# Mutating a nanobody against an acyl carrier protein

The target is an acyl carrier protein from Actinomycetes.

Target sequence: MSTDVATAAETVRRIWTEVLGDAPGNGAGATFFESGGESITATRLVIRIEEELGAEIEVGDIFEEDPTLESLVRLVGARSGGSEVTP

Starting nanobody, numbered sequentially rather than by an antibody scheme: QVQLQESGGGLVQAGGSLRLSCAASGTTFRIAEMGWYRQAPGKERELVAGIHIGGYTNYADSVKSRFTISRDNAKNTVYLQMNSLKPEDTAVYYCAAVPYGLGGTIYWGQGTQVTVSS

Every structure here is a computed model, and every binding outcome is a prediction drawn from those models, not a measurement.

## CDR3 beside target Ile47 and Glu51

The first trial, G103A, adds a methyl group to a CDR3 glycine whose backbone hydrogen-bonds to target Glu51. The mutation is predicted to be deleterious, so the starting design remains the incumbent, the best design so far. Ala103 only grazes target Arg48 and Glu51, and binder Tyr56 loses its packing against target Val59. The missing backbone bond is a plausible cause.

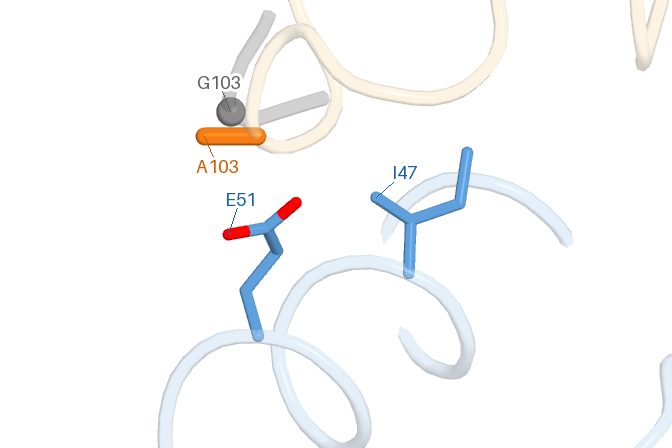
G103A near target Ile47 and Glu51, with the old residue in gray, the new one in orange and the target's residues in blue. In every panel, a dashed line is a polar contact in that particular model; the discussion ignores those that don't recur across predictions.

Y100W enlarges the aromatic side chain that rests on target Ile47. This variant is predicted to bind worse. Trp100 still lies against Ile47, so the contacts do not explain the decline.

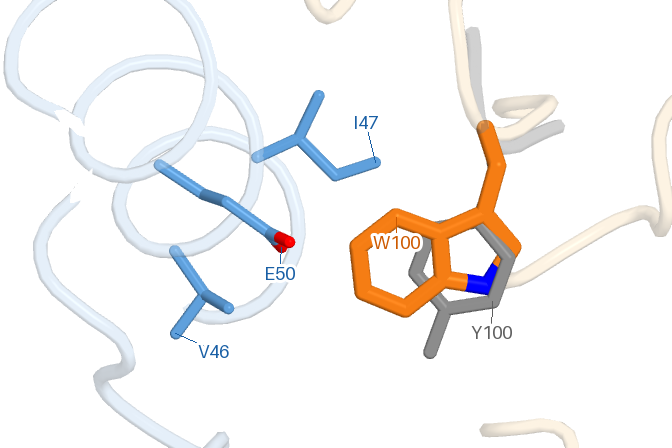
Y100W beside target Val46, Ile47 and Glu50.

## CDR1 and CDR2, from target Ser39 to Glu64

E33D+G50R changes two residues near target Ser39. In CDR1, Glu33 hydrogen-bonds to target Ser39 and Thr43 and packs against both and Ile40, while Gly50 of CDR2 just brushes Ser39. The predicted effect is strongly negative. No reliable binding pose emerges. Arginine may be too bulky or aspartate too short, but the pair cannot separate these ideas.

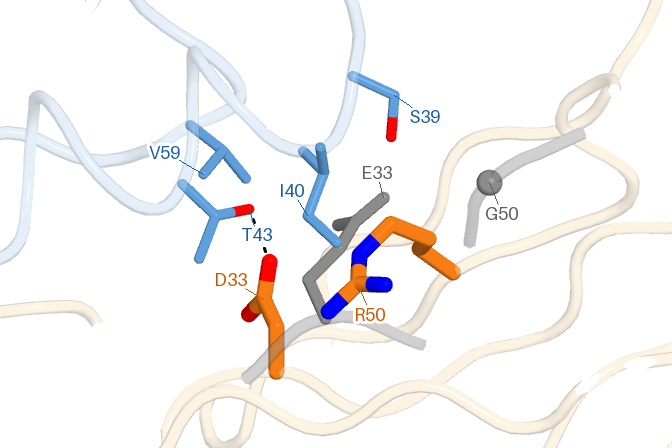
E33D+G50R with target Ser39, Ile40, Thr43 and Val59.

Next comes Y56W+P99I. Tyr56 of CDR2 covers target Val59, Gly60 and Phe63 and hydrogen-bonds to Glu64, whereas Pro99 of CDR3 hardly reaches target Ile47. The variant is inferior by the score. Ile99 is just as marginal, and Trp56 leans on target Phe63 and Glu64 without the hydrogen bond or the Val59 and Gly60 contacts. The larger ring may fit this patch less well, though losing the proline could also matter.

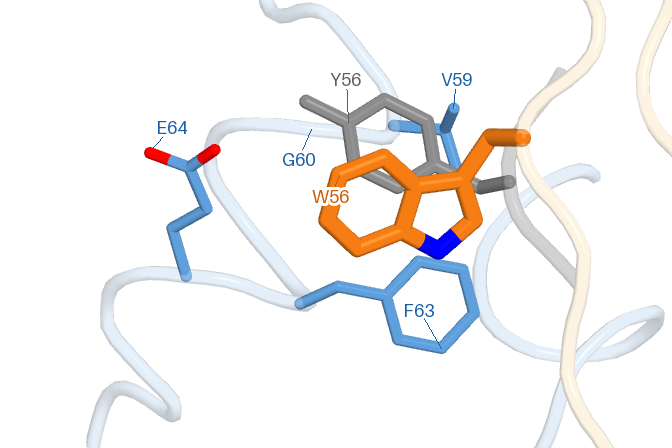
Y56W with target Val59, Gly60, Phe63 and Glu64.

H52T shortens a CDR2 residue that lies against target Thr43 and Val59. Binding is predicted to be worse. Thr52 reaches only Val59. Binder Ala32 and Leu47 gain contacts with target Ile47 and Ser39, respectively, but binder Glu33 leaves target Ile40, binder Val98 leaves target Arg44, and binder Tyr56 loses its hydrogen bond. The histidine ring probably helps seat the wider interface.

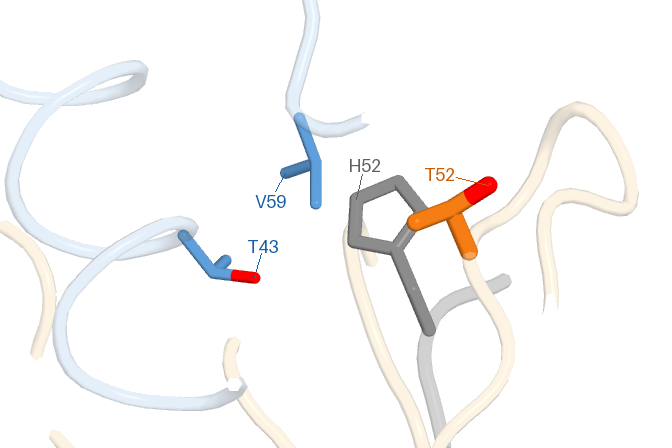
H52T beside target Thr43 and Val59.

E33H puts an imidazole ring in place of the carboxylate that hydrogen-bonds to target Ser39 and Thr43, next to Ile40. The mutation is predicted to be beneficial, and this design becomes the incumbent. His33 packs against the same residues without those hydrogen bonds. A likely reason is that a mostly neutral ring costs less to remove from water than a charged group, whose hydrogen bonds may not repay its burial.

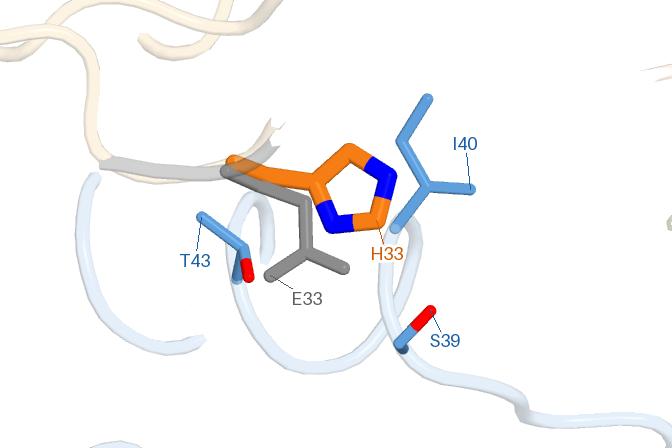
E33H with target Ser39, Ile40 and Thr43.

With His33 in place, G50S+T57V alters two CDR2 residues in faint contact with target Ser39 and Phe63, respectively. The pair is predicted to be highly deleterious. Ser50 gains a hydrogen bond to target Ser39, and binder His33 gains one to target Thr43. However, Val57 has no stable contact, and binder Asn58 stops packing against Ser39. Crowding there is possible, and extra hydrogen bonds evidently do not guarantee a better prediction.

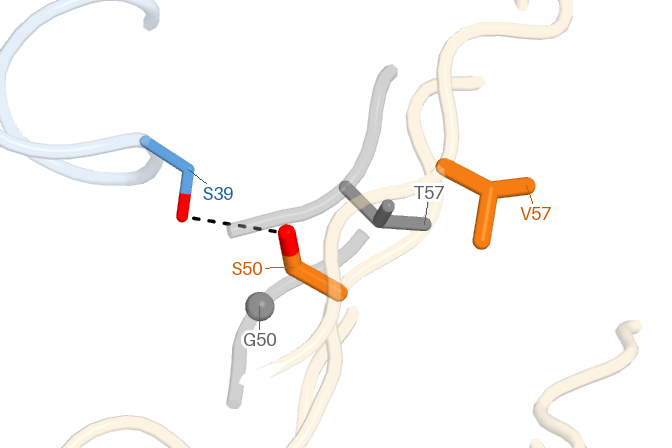
G50S+T57V with target Ser39.

Y56S removes the ring that covers target Val59, Gly60 and Phe63 and carries a hydroxyl out to Glu64. The variant is predicted to bind far worse. Ser56 keeps none of these contacts and touches target Glu58 instead. Because the mutation stands alone, it suggests that this patch needs tyrosine's broad surface and reach, which a small hydroxyl side chain cannot supply.

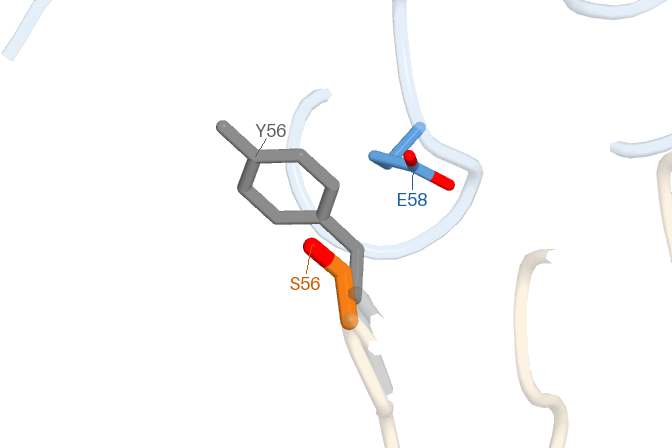
Y56S with target Glu58, the old binder superimposed on the new pose.

## CDR2 and CDR3 at target Ser39 and Arg44

N58D+I106E introduces two acids. Asn58 of CDR2 sits against target Glu38 and Ser39 and hydrogen-bonds to the Ser39 backbone, while Ile106 of CDR3 rests on target Ile40 and Arg44. The result is superior by the score, and both mutations join E33H in the incumbent.

Asp58 keeps the backbone bond and adds one to the side chain of target Ser39. Glu106 preserves the isoleucine's packing and forms a salt bridge with target Arg44, although framework Tyr37 loses its hydrogen bond to target Glu38. Each acid finds a suitable partner, a hydroxyl or a positive charge, so either or both may account for the gain.

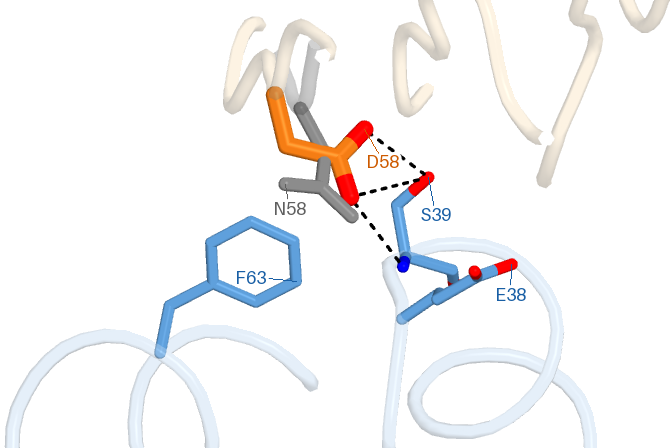
N58D with target Glu38, Ser39 and Phe63.

## The edges of the loops

G54L+T105I places hydrophobic side chains at CDR2 and CDR3 positions with no lasting target contact. The pair is predicted to be neutral and is not kept. Leu54 skims target Val59, Ile105 finds no partner, and binder Tyr37 regains its bond to target Glu38. Presumably too little of the added surface is buried to matter.

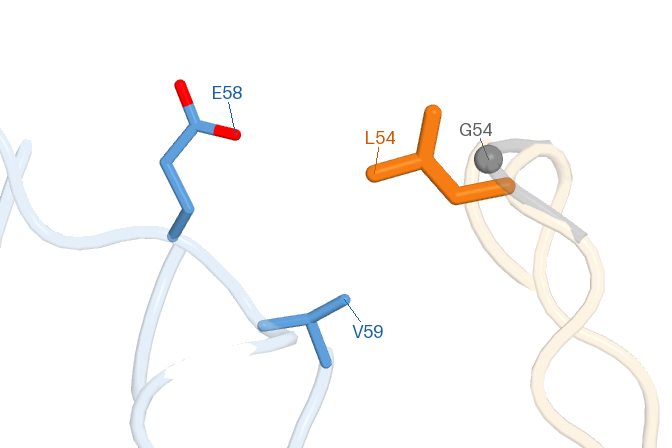
G54L near target Glu58 and Val59.

G103Q+T105I replaces the glycine whose backbone bonds to target Glu51, along with the unengaged Thr105. Here the predicted effect is large and negative. Yet Gln103 retains the backbone bond and Ile105 still makes no stable contact, so the contacts leave this result unexplained.

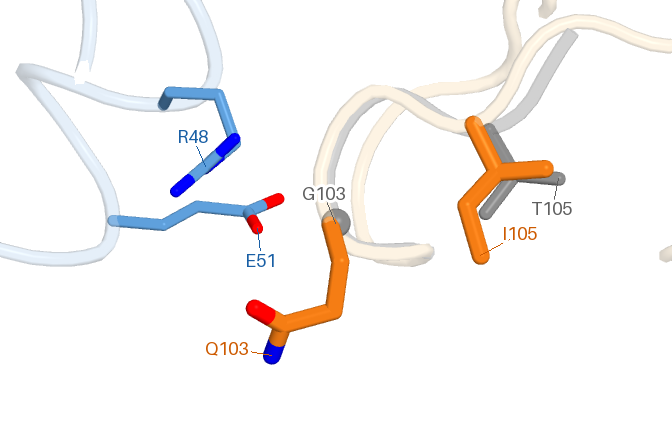
G103Q+T105I with target Arg48 and Glu51.

F29Y adds a hydroxyl to a CDR1 phenylalanine that has no persistent contact with the target. Predicted binding is essentially unchanged, and the incumbent stays. Tyr29 is equally uninvolved, which probably explains the tolerance.

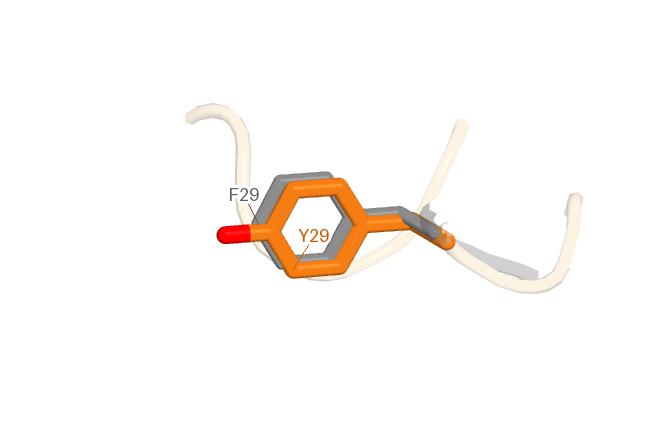
F29Y, with no target residue close enough to draw.

## The patches around target Phe63 and Arg44

Y56R+P99L exchanges the tyrosine on target Val59, Gly60, Phe63 and Glu64 for arginine, and the proline at the fringe of target Ile47 for leucine. The variant is far inferior by the score. It cannot be placed on the target with confidence. Arginine could in principle pair with Glu64, but a flexible, charged chain is probably a poor substitute for the ring, and Leu99 may contribute too.

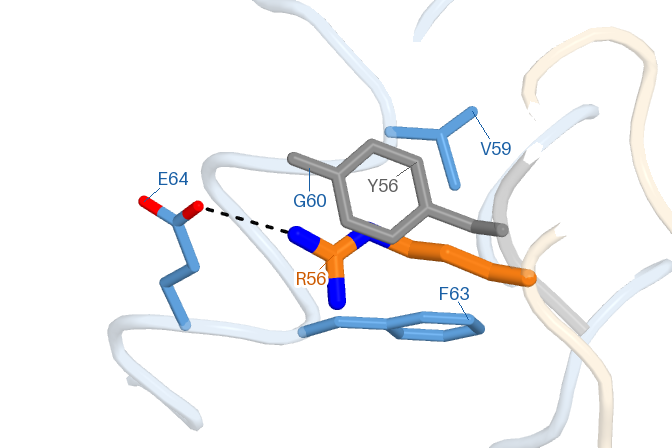
Y56R with target Val59, Gly60, Phe63 and Glu64.

Y56I+E106K makes that same tyrosine aliphatic and reverses the charge of the glutamate paired with target Arg44. The combination is predicted to be severely deleterious. Again the pose is uncertain. Lysine would be expected to repel Arg44, and isoleucine's side chain cannot hydrogen-bond to target Glu64, so both mutations are suspect.

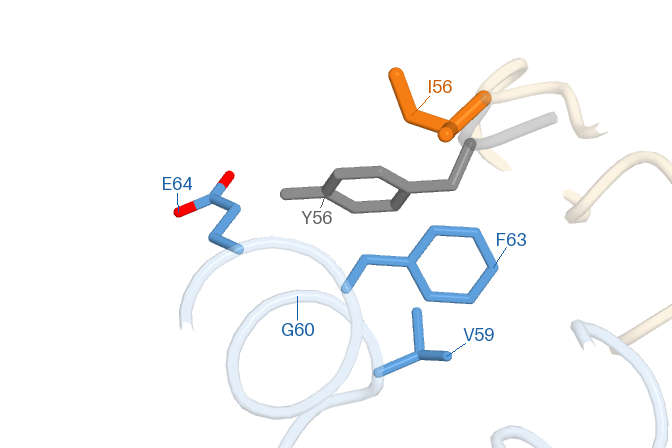
Y56I with target Val59, Gly60, Phe63 and Glu64, the variant superimposed on the earlier design's pose.

## CDR3 along the target helix from Arg44 to Glu51

In Y100L+G104L, the outgoing tyrosine rests on target Ile47, and the outgoing glycine bonds through its backbone to target Arg44. This design is predicted to bind much worse. Both interactions survive, Leu104 adds packing against target Arg44, Ile47 and Arg48, and binder His33 and Tyr37 gain bonds to target Ser39 and Glu38. However, binder Val98 loses contact with target Thr43 and Arg44, and binder Gly101 loses its backbone bond to target Glu51. The loop may be shifting to accommodate the new side chains.

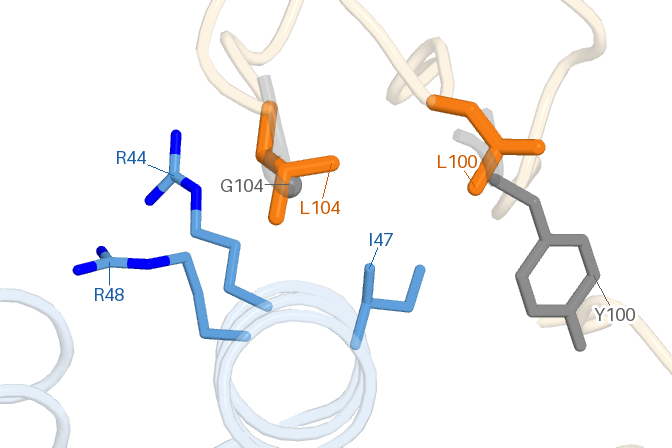
Y100L+G104L with target Arg44, Ile47 and Arg48.

Y100F+G104S makes smaller changes to the same partners of target Ile47 and Arg44. The predicted effect is again strongly negative. Phe100 stays on Ile47, while Ser104 keeps the backbone bond and presses against target Arg44, Ile47 and Arg48. Binder Tyr37 regains its bond to target Glu38, but binder Gly103 loses its bond to target Glu51. Even a small side chain at position 104 may displace the loop, although neither trial separates this from the loss of Tyr100.

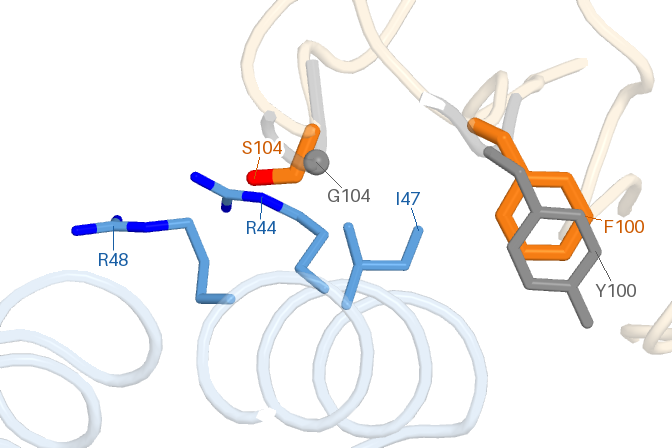
Y100F+G104S with target Arg44, Ile47 and Arg48.

T105I now appears alone, at a threonine with no stable target partner. It is predicted to be neutral and is not carried forward. Ile105 also stays unengaged, so this mutation by itself does not account for the large drop with G103Q+T105I.

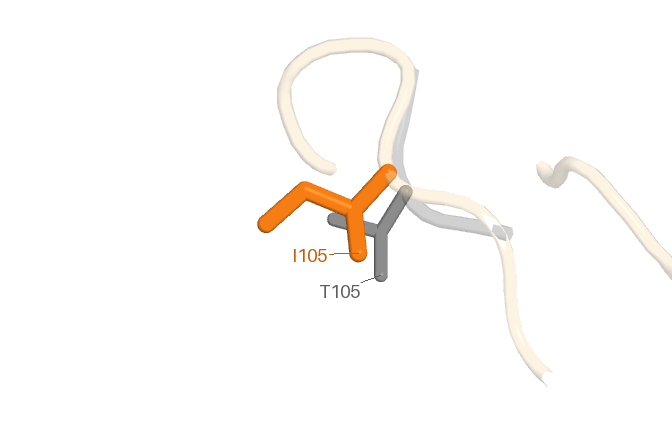
T105I, with no target residue near enough to show.

## Glycines facing target Ser39 and Glu51

G50N gives an amide side chain to the CDR2 glycine that lightly touches target Ser39. Binding is predicted to be far worse. The model yields no dependable pose. Arginine, serine and asparagine here all accompany large declines, which suggests a lack of room, though only asparagine is tested alone.

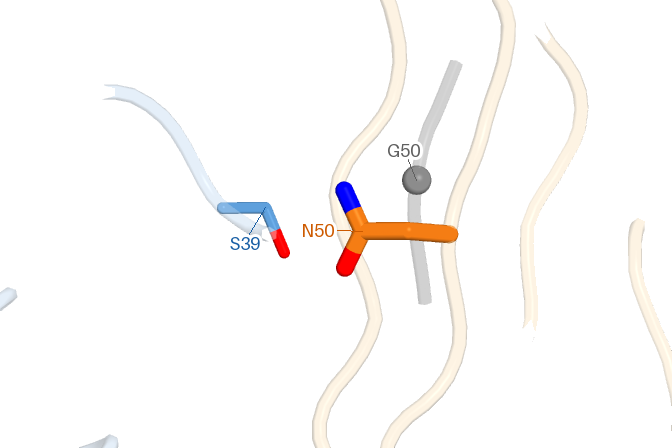
G50N beside target Ser39.

F29Y+G103Q combines mutations at the noncontacting Phe29 and at the glycine bonded to target Glu51. The pair is level with the incumbent by the score and is not adopted. Tyr29 has no lasting contact, and Gln103 keeps the backbone bond that alanine loses. Glycine thus seems not to be strictly required at position 103, but the contacts do not reveal why glutamine fares so differently alongside T105I.

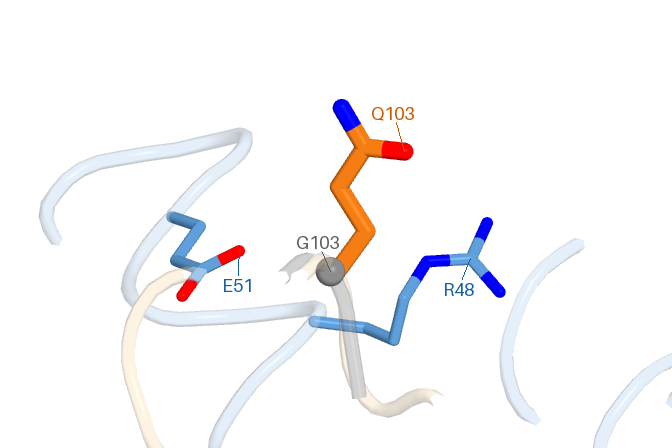
G103Q with target Arg48 and Glu51.

## The whole interface

The best design overall carries E33H+N58D+I106E. It is predicted to bind far better than the starting nanobody, and its interface is modelled with confidence.

Final sequence: QVQLQESGGGLVQAGGSLRLSCAASGTTFRIAHMGWYRQAPGKERELVAGIHIGGYTDYADSVKSRFTISRDNAKNTVYLQMNSLKPEDTAVYYCAAVPYGLGGTEYWGQGTQVTVSS

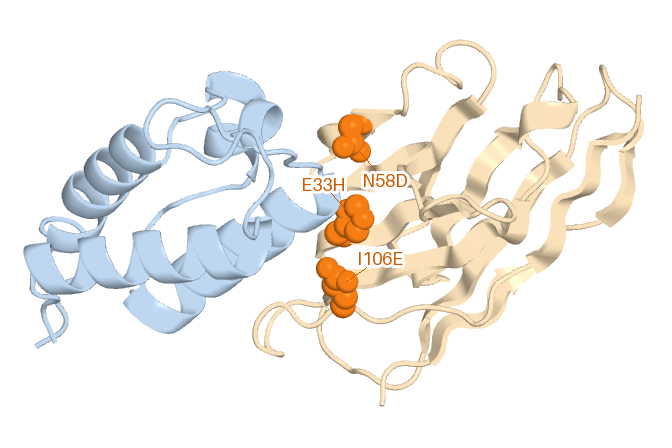
The final complex, with the target in pale blue, the binder in pale orange and the side chains of E33H+N58D+I106E as orange spheres.

Around target Ser39, Ile40 and Thr43, the predictions favor histidine over glutamate at binder position 33. They also favor, as a pair, binder Asp58 to accept hydrogen bonds from target Ser39 and binder Glu106 to combine packing with a salt bridge at target Arg44. Framework Tyr37 and Leu47 and CDR3 Val98 supply the surrounding packing.

Elsewhere, the models prefer the binder's original rings: His52 spanning target Thr43 and Val59, Tyr100 on target Ile47, and Tyr56 covering target Val59, Gly60 and Phe63 while bonding to Glu64. They also favor a CDR3 that keeps its backbone bonds, from Gly101 and Gly103 to target Glu51 and from Gly104 to target Arg44.

The predictions argue against replacing binder Tyr56 or adding a side chain at position 50 and, on the evidence of paired mutations only, against a side chain at 104 or a positive charge at 106. The mutations tried at peripheral binder positions 29, 54 and 105 offer no predicted gain.